# Fitting an antibody Fv to an Lcl C-terminal domain

The binder covers a patch of loops and short strands, dotted with tryptophans, prolines and polar side chains, on an Lcl C-terminal domain-containing protein from Xanthomonadales. All structures and binding effects here are computed by a model, and none is measured.

Target: MLTLKIHPEGTVDIGIDSPAAGITVSAPAPLLPPKLEWSATLCDGKSVDYAAAEKACAALGEGWRLPTRMELESILDLTRHNPAIDTVRFPDTKSDWYWTSTPCSWAPSCAWIVSFDRGDAGHNDRYGKACVRAVRVVSAGQ

Starting Fv: VH: QVQLKESGPGILQPSQTLSLTCSFSGFSLSKVGTLISWIRQPSGKGLEWLAHINWQDNKVYNPSLKSRLKISKDTSNNQVFLKITSVDTADTATYYCVQPKEHYWGQGTSVTVSS VL: DIVLTQSPGSLAVSLGQRATISCRASESLLYDGDNYLHWYQQKPGQPPKLLIYRASNRASGIPDRFSGSGSRTDFTLTINPVEADDVATYYCQQRYEPPLTFGAGTKLEIK

Numbering runs sequentially along each chain. Binder residues are marked VH or VL, and unmarked residues are the target's. At the start, CDR-H2 hydrogen-bonds to Asn124 and Asp125, while VL lies along the loop from Pro103 to Ser109. Each variant is built on, and compared with, the best design so far.

## With phenylalanine in place of VH Val32 and isoleucine in place of VH Val60, is binding more or less avid?

Far less avid, the model predicts, and the mutations are dropped. The valines rest against Trp97 (from CDR-H1) and Tyr127 (from CDR-H2). Larger side chains may crowd these rings, but the variant has no reliable pose to confirm it.

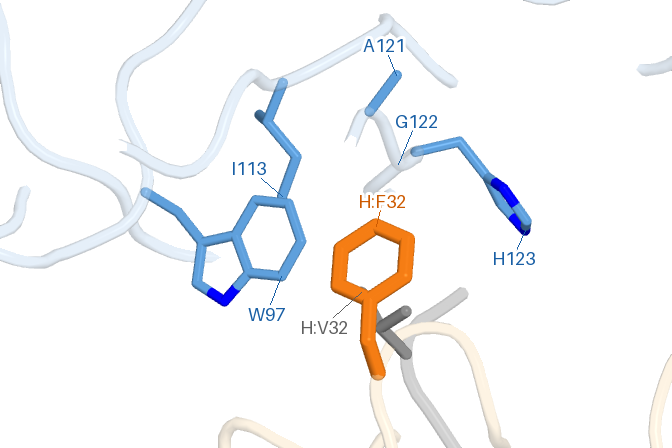
Phenylalanine (new, orange) in place of VH Val32 (old, gray), with target Trp97, Ile113 and His123 in blue. In every panel, a dashed line is a polar contact in that particular model; some don't hold up in repeat predictions, and the text doesn't count them.

## How do threonine in place of VH Gly33, arginine in place of VH His52 and glutamate in place of VL Arg95 change affinity?

They probably lower it, so none is kept. VH Gly33 only grazes His123, and VL Arg95 in CDR-L3 skims Trp106 to Ser109. VH His52 hydrogen-bonds to Asp125. Arginine could in principle pair with that acid, but no dependable pose emerges.

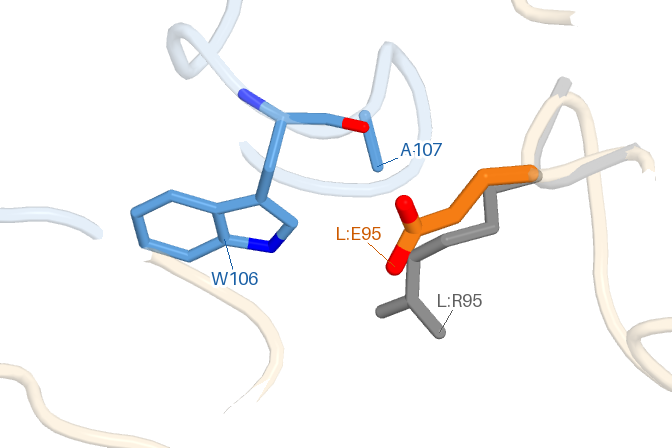
Glutamate in place of VL Arg95, with Trp106 and Ala107.

## Should leucine in place of VH Gly33, phenylalanine in place of VH Trp55 and leucine in place of VL Tyr36 be avoided?

As a set, yes: predicted binding drops sharply. VH Trp55 lies against Trp97 and Ile113 and hydrogen-bonds to Asn124. VL Tyr36 covers Trp106 to Pro108 and bonds to the Cys104 backbone. Neither replacement side chain can hydrogen-bond, which may help explain the uncertain docking.

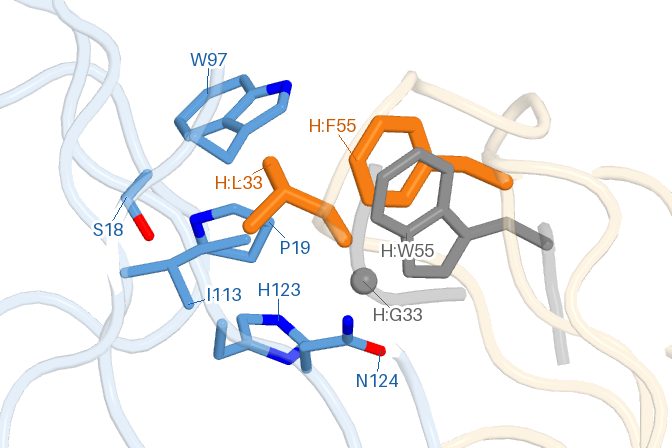
Phenylalanine in place of VH Trp55 and leucine in place of VH Gly33, with Trp97, His123 and Asn124.

## Are isoleucine in place of VH Val32, tyrosine in place of VH Val60 and tryptophan in place of VL Asp32 harmful or helpful?

Very harmful, by prediction. The original residues touch Trp97, Tyr127 and Pro103, respectively. All three replacements add bulk, perhaps too much, and the model cannot place the binder with confidence.

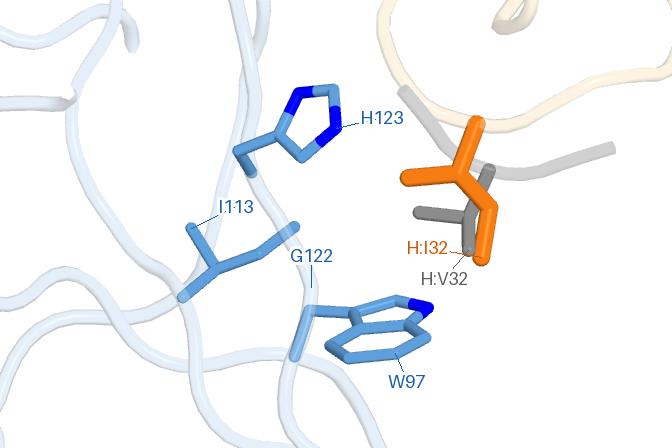
Isoleucine in place of VH Val32, with Trp97, Ile113 and His123.

## Do threonine in place of VH Val32, tyrosine in place of VH Trp55 and leucine in place of VL Asp32 gain affinity?

No, computed affinity falls steeply, again without a trustworthy pose. Threonine is about valine's size, so bulk alone cannot explain every loss involving VH Val32. Tyrosine may not span Trp97, Ile113 and Asn124 as tryptophan does. The starting design stands.

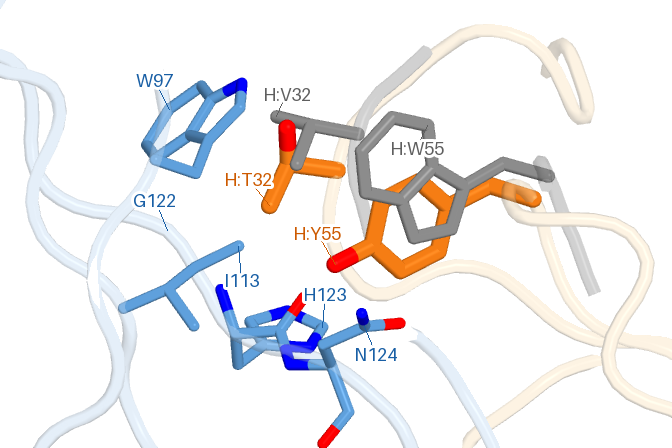
Tyrosine in place of VH Trp55 and threonine in place of VH Val32, laid onto the earlier pose, with Trp97 and Asn124.

## With threonine in place of VH Val60, asparagine in place of VL Tyr31 and tyrosine in place of VL Arg95, is binding more or less avid?

Less avid, it seems from the model, and the set is discarded. The binder shifts. VL Tyr95 bonds to Asp125, and VL Asn31 in CDR-L1 gives up tyrosine's packing on Pro103 and Pro108 while reaching Tyr50 and Glu54. VH Thr60 lets go of Tyr127, and VH Asn54 and VH Gln56 lose their bonds to Asn124, which may outweigh the gains.

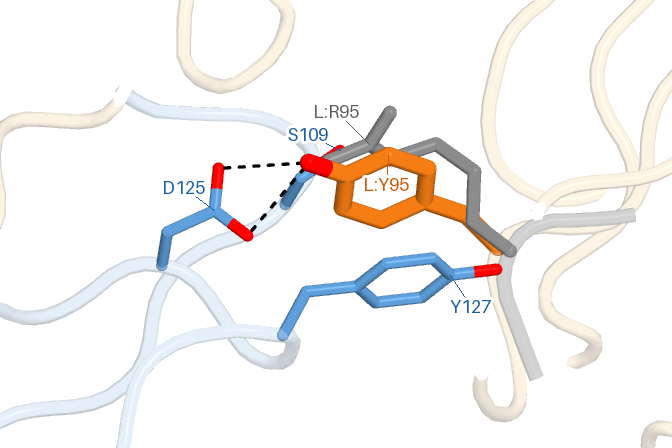
Tyrosine in place of VL Arg95, with the old binder laid onto the new pose beside Ser109, Asp125 and Tyr127.

## How do asparagine in place of VL Asp34, proline in place of VL Arg54 and serine in place of VL Arg95 change affinity?

They raise predicted affinity, making this the best design so far. Direct contacts explain little. VL Asn34, like the aspartate, makes no lasting contact, VL Pro54 in CDR-L2 forfeits arginine's bond to the Ser105 backbone, and VL Ser95 only brushes Pro108 and Ser109. Shedding long, charged side chains may let the Fv settle: VH Asn54 now bonds to Asp125, and VH Asn58 switches from Asp125 to the Tyr127 backbone.

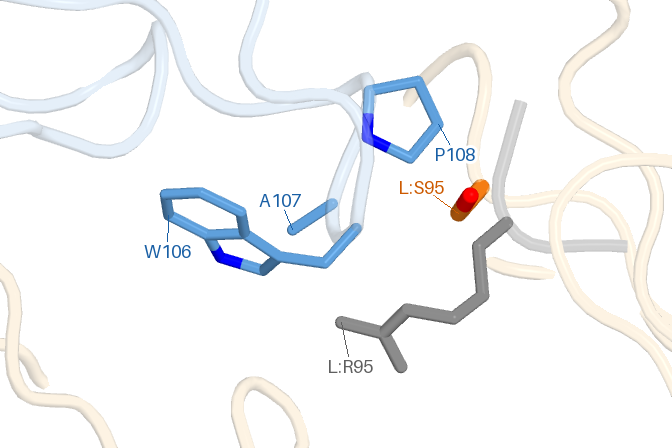
Serine in place of VL Arg95, with Trp106, Ala107 and Pro108.

## Should tyrosine in place of VH Gln56 and threonine in place of VL Tyr31 be avoided?

Together, yes: modelled binding collapses and the pose is unresolved. The amide of VH Gln56 bonds to both Asn124 and the Lys129 backbone, which a rigid ring is unlikely to mimic. Threonine also offers Pro103 less surface than tyrosine does.

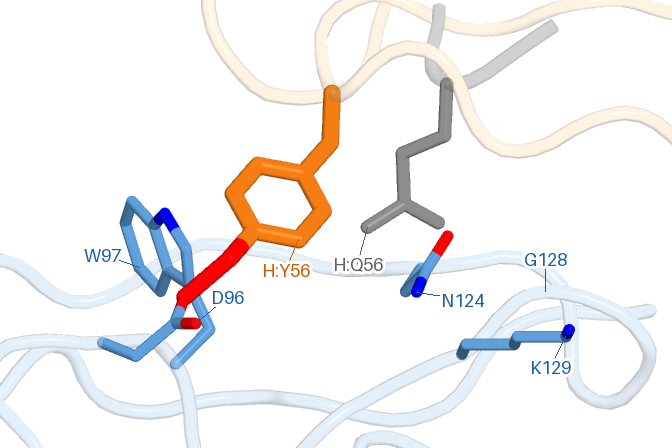
Tyrosine in place of VH Gln56, with Asn124, Gly128 and Lys129.

## Are isoleucine in place of VH Gly33, tryptophan in place of VH Asn58 and valine in place of VL Tyr31 harmful or helpful?

Strongly harmful, according to the model, which finds no firm docking. In the best design so far, VH Gly33 forms a backbone-to-backbone hydrogen bond with His123, and VH Asn58 sits against Gly128. Such close approaches may leave little room for large side chains. Valine also removes the ring from beside Pro103.

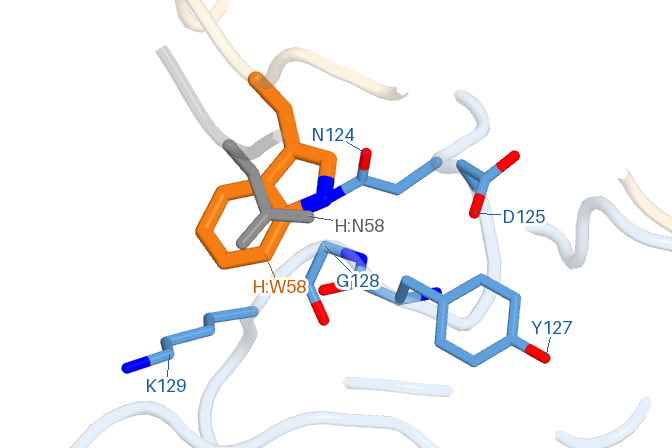
Tryptophan in place of VH Asn58, with Asp125, Tyr127 and Gly128.

## Do arginine in place of VH Gly33 and arginine in place of VL Tyr31 gain affinity?

No, expected affinity is much lower. Long, charged side chains seem poorly suited to the close approach at His123 or the nonpolar face of Pro103, though without a credible pose neither can be singled out.

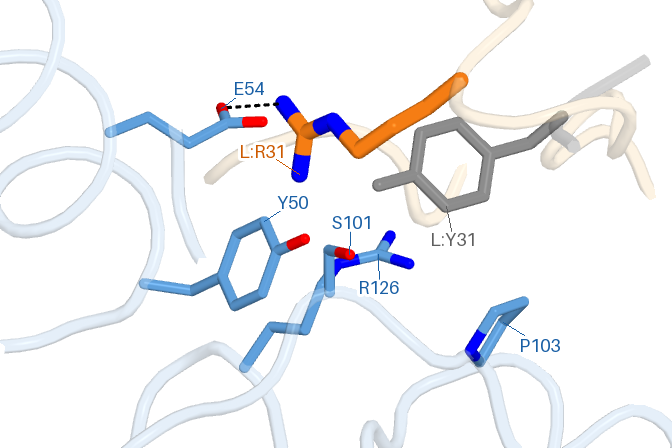
Arginine in place of VL Tyr31, with Glu54, Pro103 and Arg126.

## With threonine in place of VH Gly33, lysine in place of VH Gln56 and threonine in place of VL Pro54, is binding more or less avid?

Much less avid in the prediction, so these are left behind. VH Thr33 leans on Trp112 and His123, and the backbone bond passes to VH Val32. VH Lys56 trades glutamine's hydrogen bonds for contact with Ile113, while VL Thr54 just grazes Ser105. VH Trp55 also leaves Asn124, so a weakened grip there is a plausible cause.

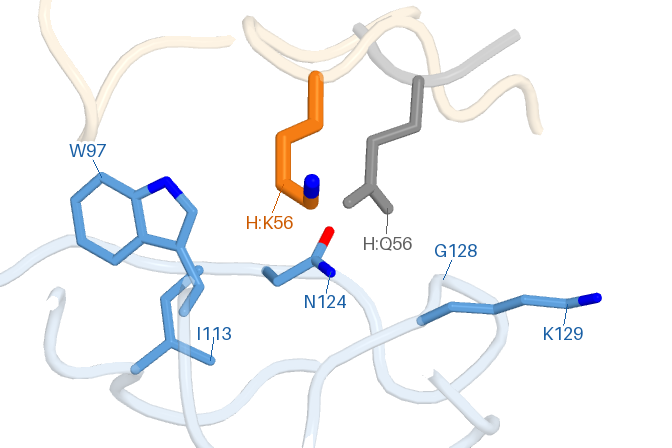
Lysine in place of VH Gln56, with Ile113, Asn124 and Lys129.

## How do valine in place of VL Tyr96 and tyrosine in place of VL Leu100 change affinity?

They raise it in the model, and both carry forward. Neither original CDR-L3 residue holds the target steadily. Now valine presses on Pro108, and tyrosine contacts and hydrogen-bonds to Ser109. VL Tyr36 gains a bond to the Cys104 backbone, and VL His38 and VL Ser95 to that of Trp106, suggesting a closer fit along this loop.

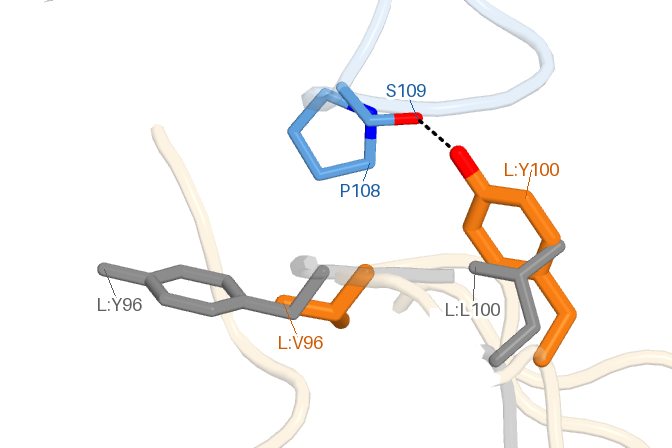
Valine in place of VL Tyr96 and tyrosine in place of VL Leu100, with Pro108 and Ser109.

## Should glycine in place of VH Lys101, glycine in place of VH His103 and arginine in place of VL Ser95 be avoided?

In combination, yes: computed binding plunges. VH Lys101 in CDR-H3 lies against Trp106 and bonds to His123, whereas glycine hardly reaches Trp106. Restoring VL Arg95 removes serine's bond to the Trp106 backbone. These losses likely matter most, since VH position 103 has no stable contact either way.

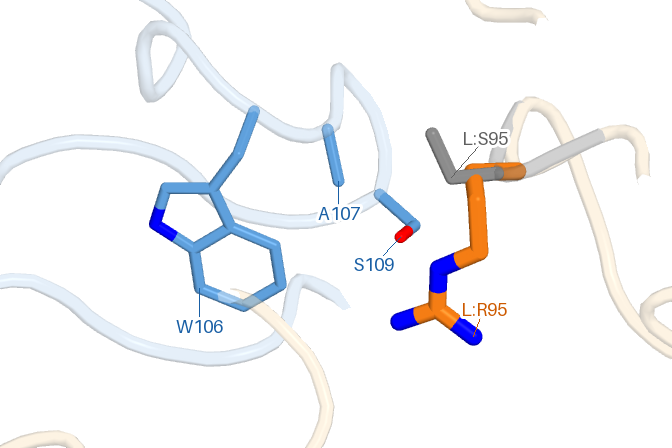
Arginine in place of VL Ser95, with Trp106, Ala107 and Ser109.

## Are valine in place of VH Gly33, tyrosine in place of VH Asn58 and alanine in place of VL Val96 harmful or helpful?

Markedly harmful, the model suggests, and none is retained. The binder moves. VH Val33 swaps the His123 backbone bond for packing on Trp97, Ile113 and Gly122. VH Tyr58 touches Tyr127 but no longer bonds to its backbone, and VL Ala96 scarcely reaches Pro108. The added VH bulk may be what pulls both original VH valines off their aromatic partners.

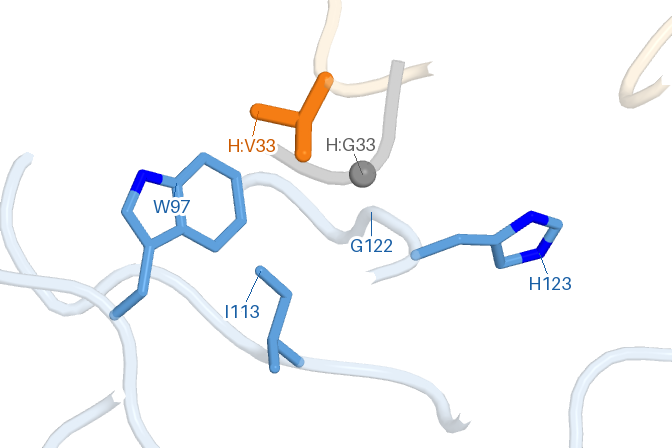
Valine in place of VH Gly33, with the old binder laid onto the new pose beside Trp97, Ile113 and His123.

## Do threonine in place of VH Asn58, tyrosine in place of VH Pro100 and glycine in place of VH His103 gain affinity?

Yes, predicted affinity improves, and all are kept. VH Tyr100 reaches Pro108, which the proline did not, and aromatic rings pack well against proline. Compact VH Thr58 stays on Tyr127 without the backbone bond, while VH Gly103 makes no steady contact. VL Tyr31 leaves Pro108 and gains Glu54 and Arg126. No single mutation can take the credit.

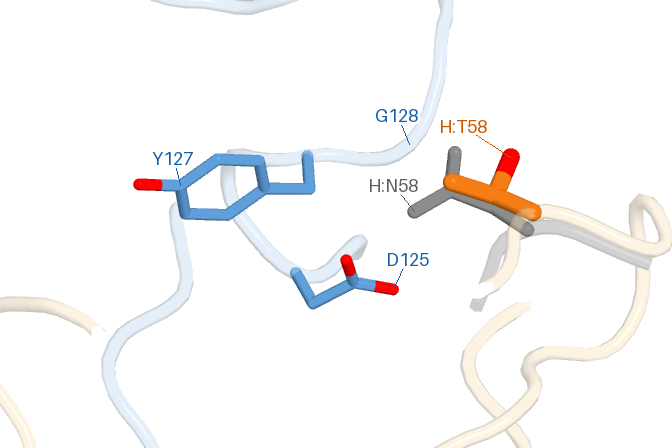
Threonine in place of VH Asn58, with Asp125, Tyr127 and Gly128.

## What does this target want from a binder?

The last variant is the best overall, with a confidently modelled interface and far stronger predicted binding than the start.

Final Fv: VH: QVQLKESGPGILQPSQTLSLTCSFSGFSLSKVGTLISWIRQPSGKGLEWLAHINWQDTKVYNPSLKSRLKISKDTSNNQVFLKITSVDTADTATYYCVQYKEGYWGQGTSVTVSS VL: DIVLTQSPGSLAVSLGQRATISCRASESLLYDGNNYLHWYQQKPGQPPKLLIYPASNRASGIPDRFSGSGSRTDFTLTINPVEADDVATYYCQQSVEPPYTFGAGTKLEIK

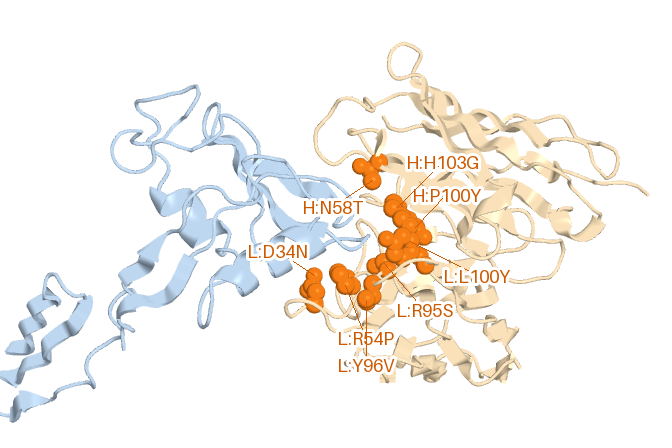
The final complex, with the target pale blue, the binder pale orange and side chains that differ from the start as orange spheres.

On VH, the predictions favor Gly33 for its backbone approach to His123, and Trp55, Gln56 and Asn54 for hydrogen bonds to Asn124 and Asp125. Compact VH Val32, Thr58 and Val60 suit the target's Trp97 and Tyr127, while the long VH Lys101 reaches Trp106 and His123.

On VL, they favor Tyr31 and Tyr36, which combine packing with hydrogen bonding, and acidic Asp32, which ends in a salt bridge with Arg126. Around the target's Pro108, they favor small VL Ser95 and aromatic VH Tyr100. VL Val96 and Tyr100 arrive with a gain, though their contacts do not persist in the final model.

The predictions argue against any of the side chains tried at VH Gly33, large rings at VH position 58, replacing VL Tyr31 and loosening the hold on Asn124. Because every variant combines mutations, these single-position preferences remain inferences.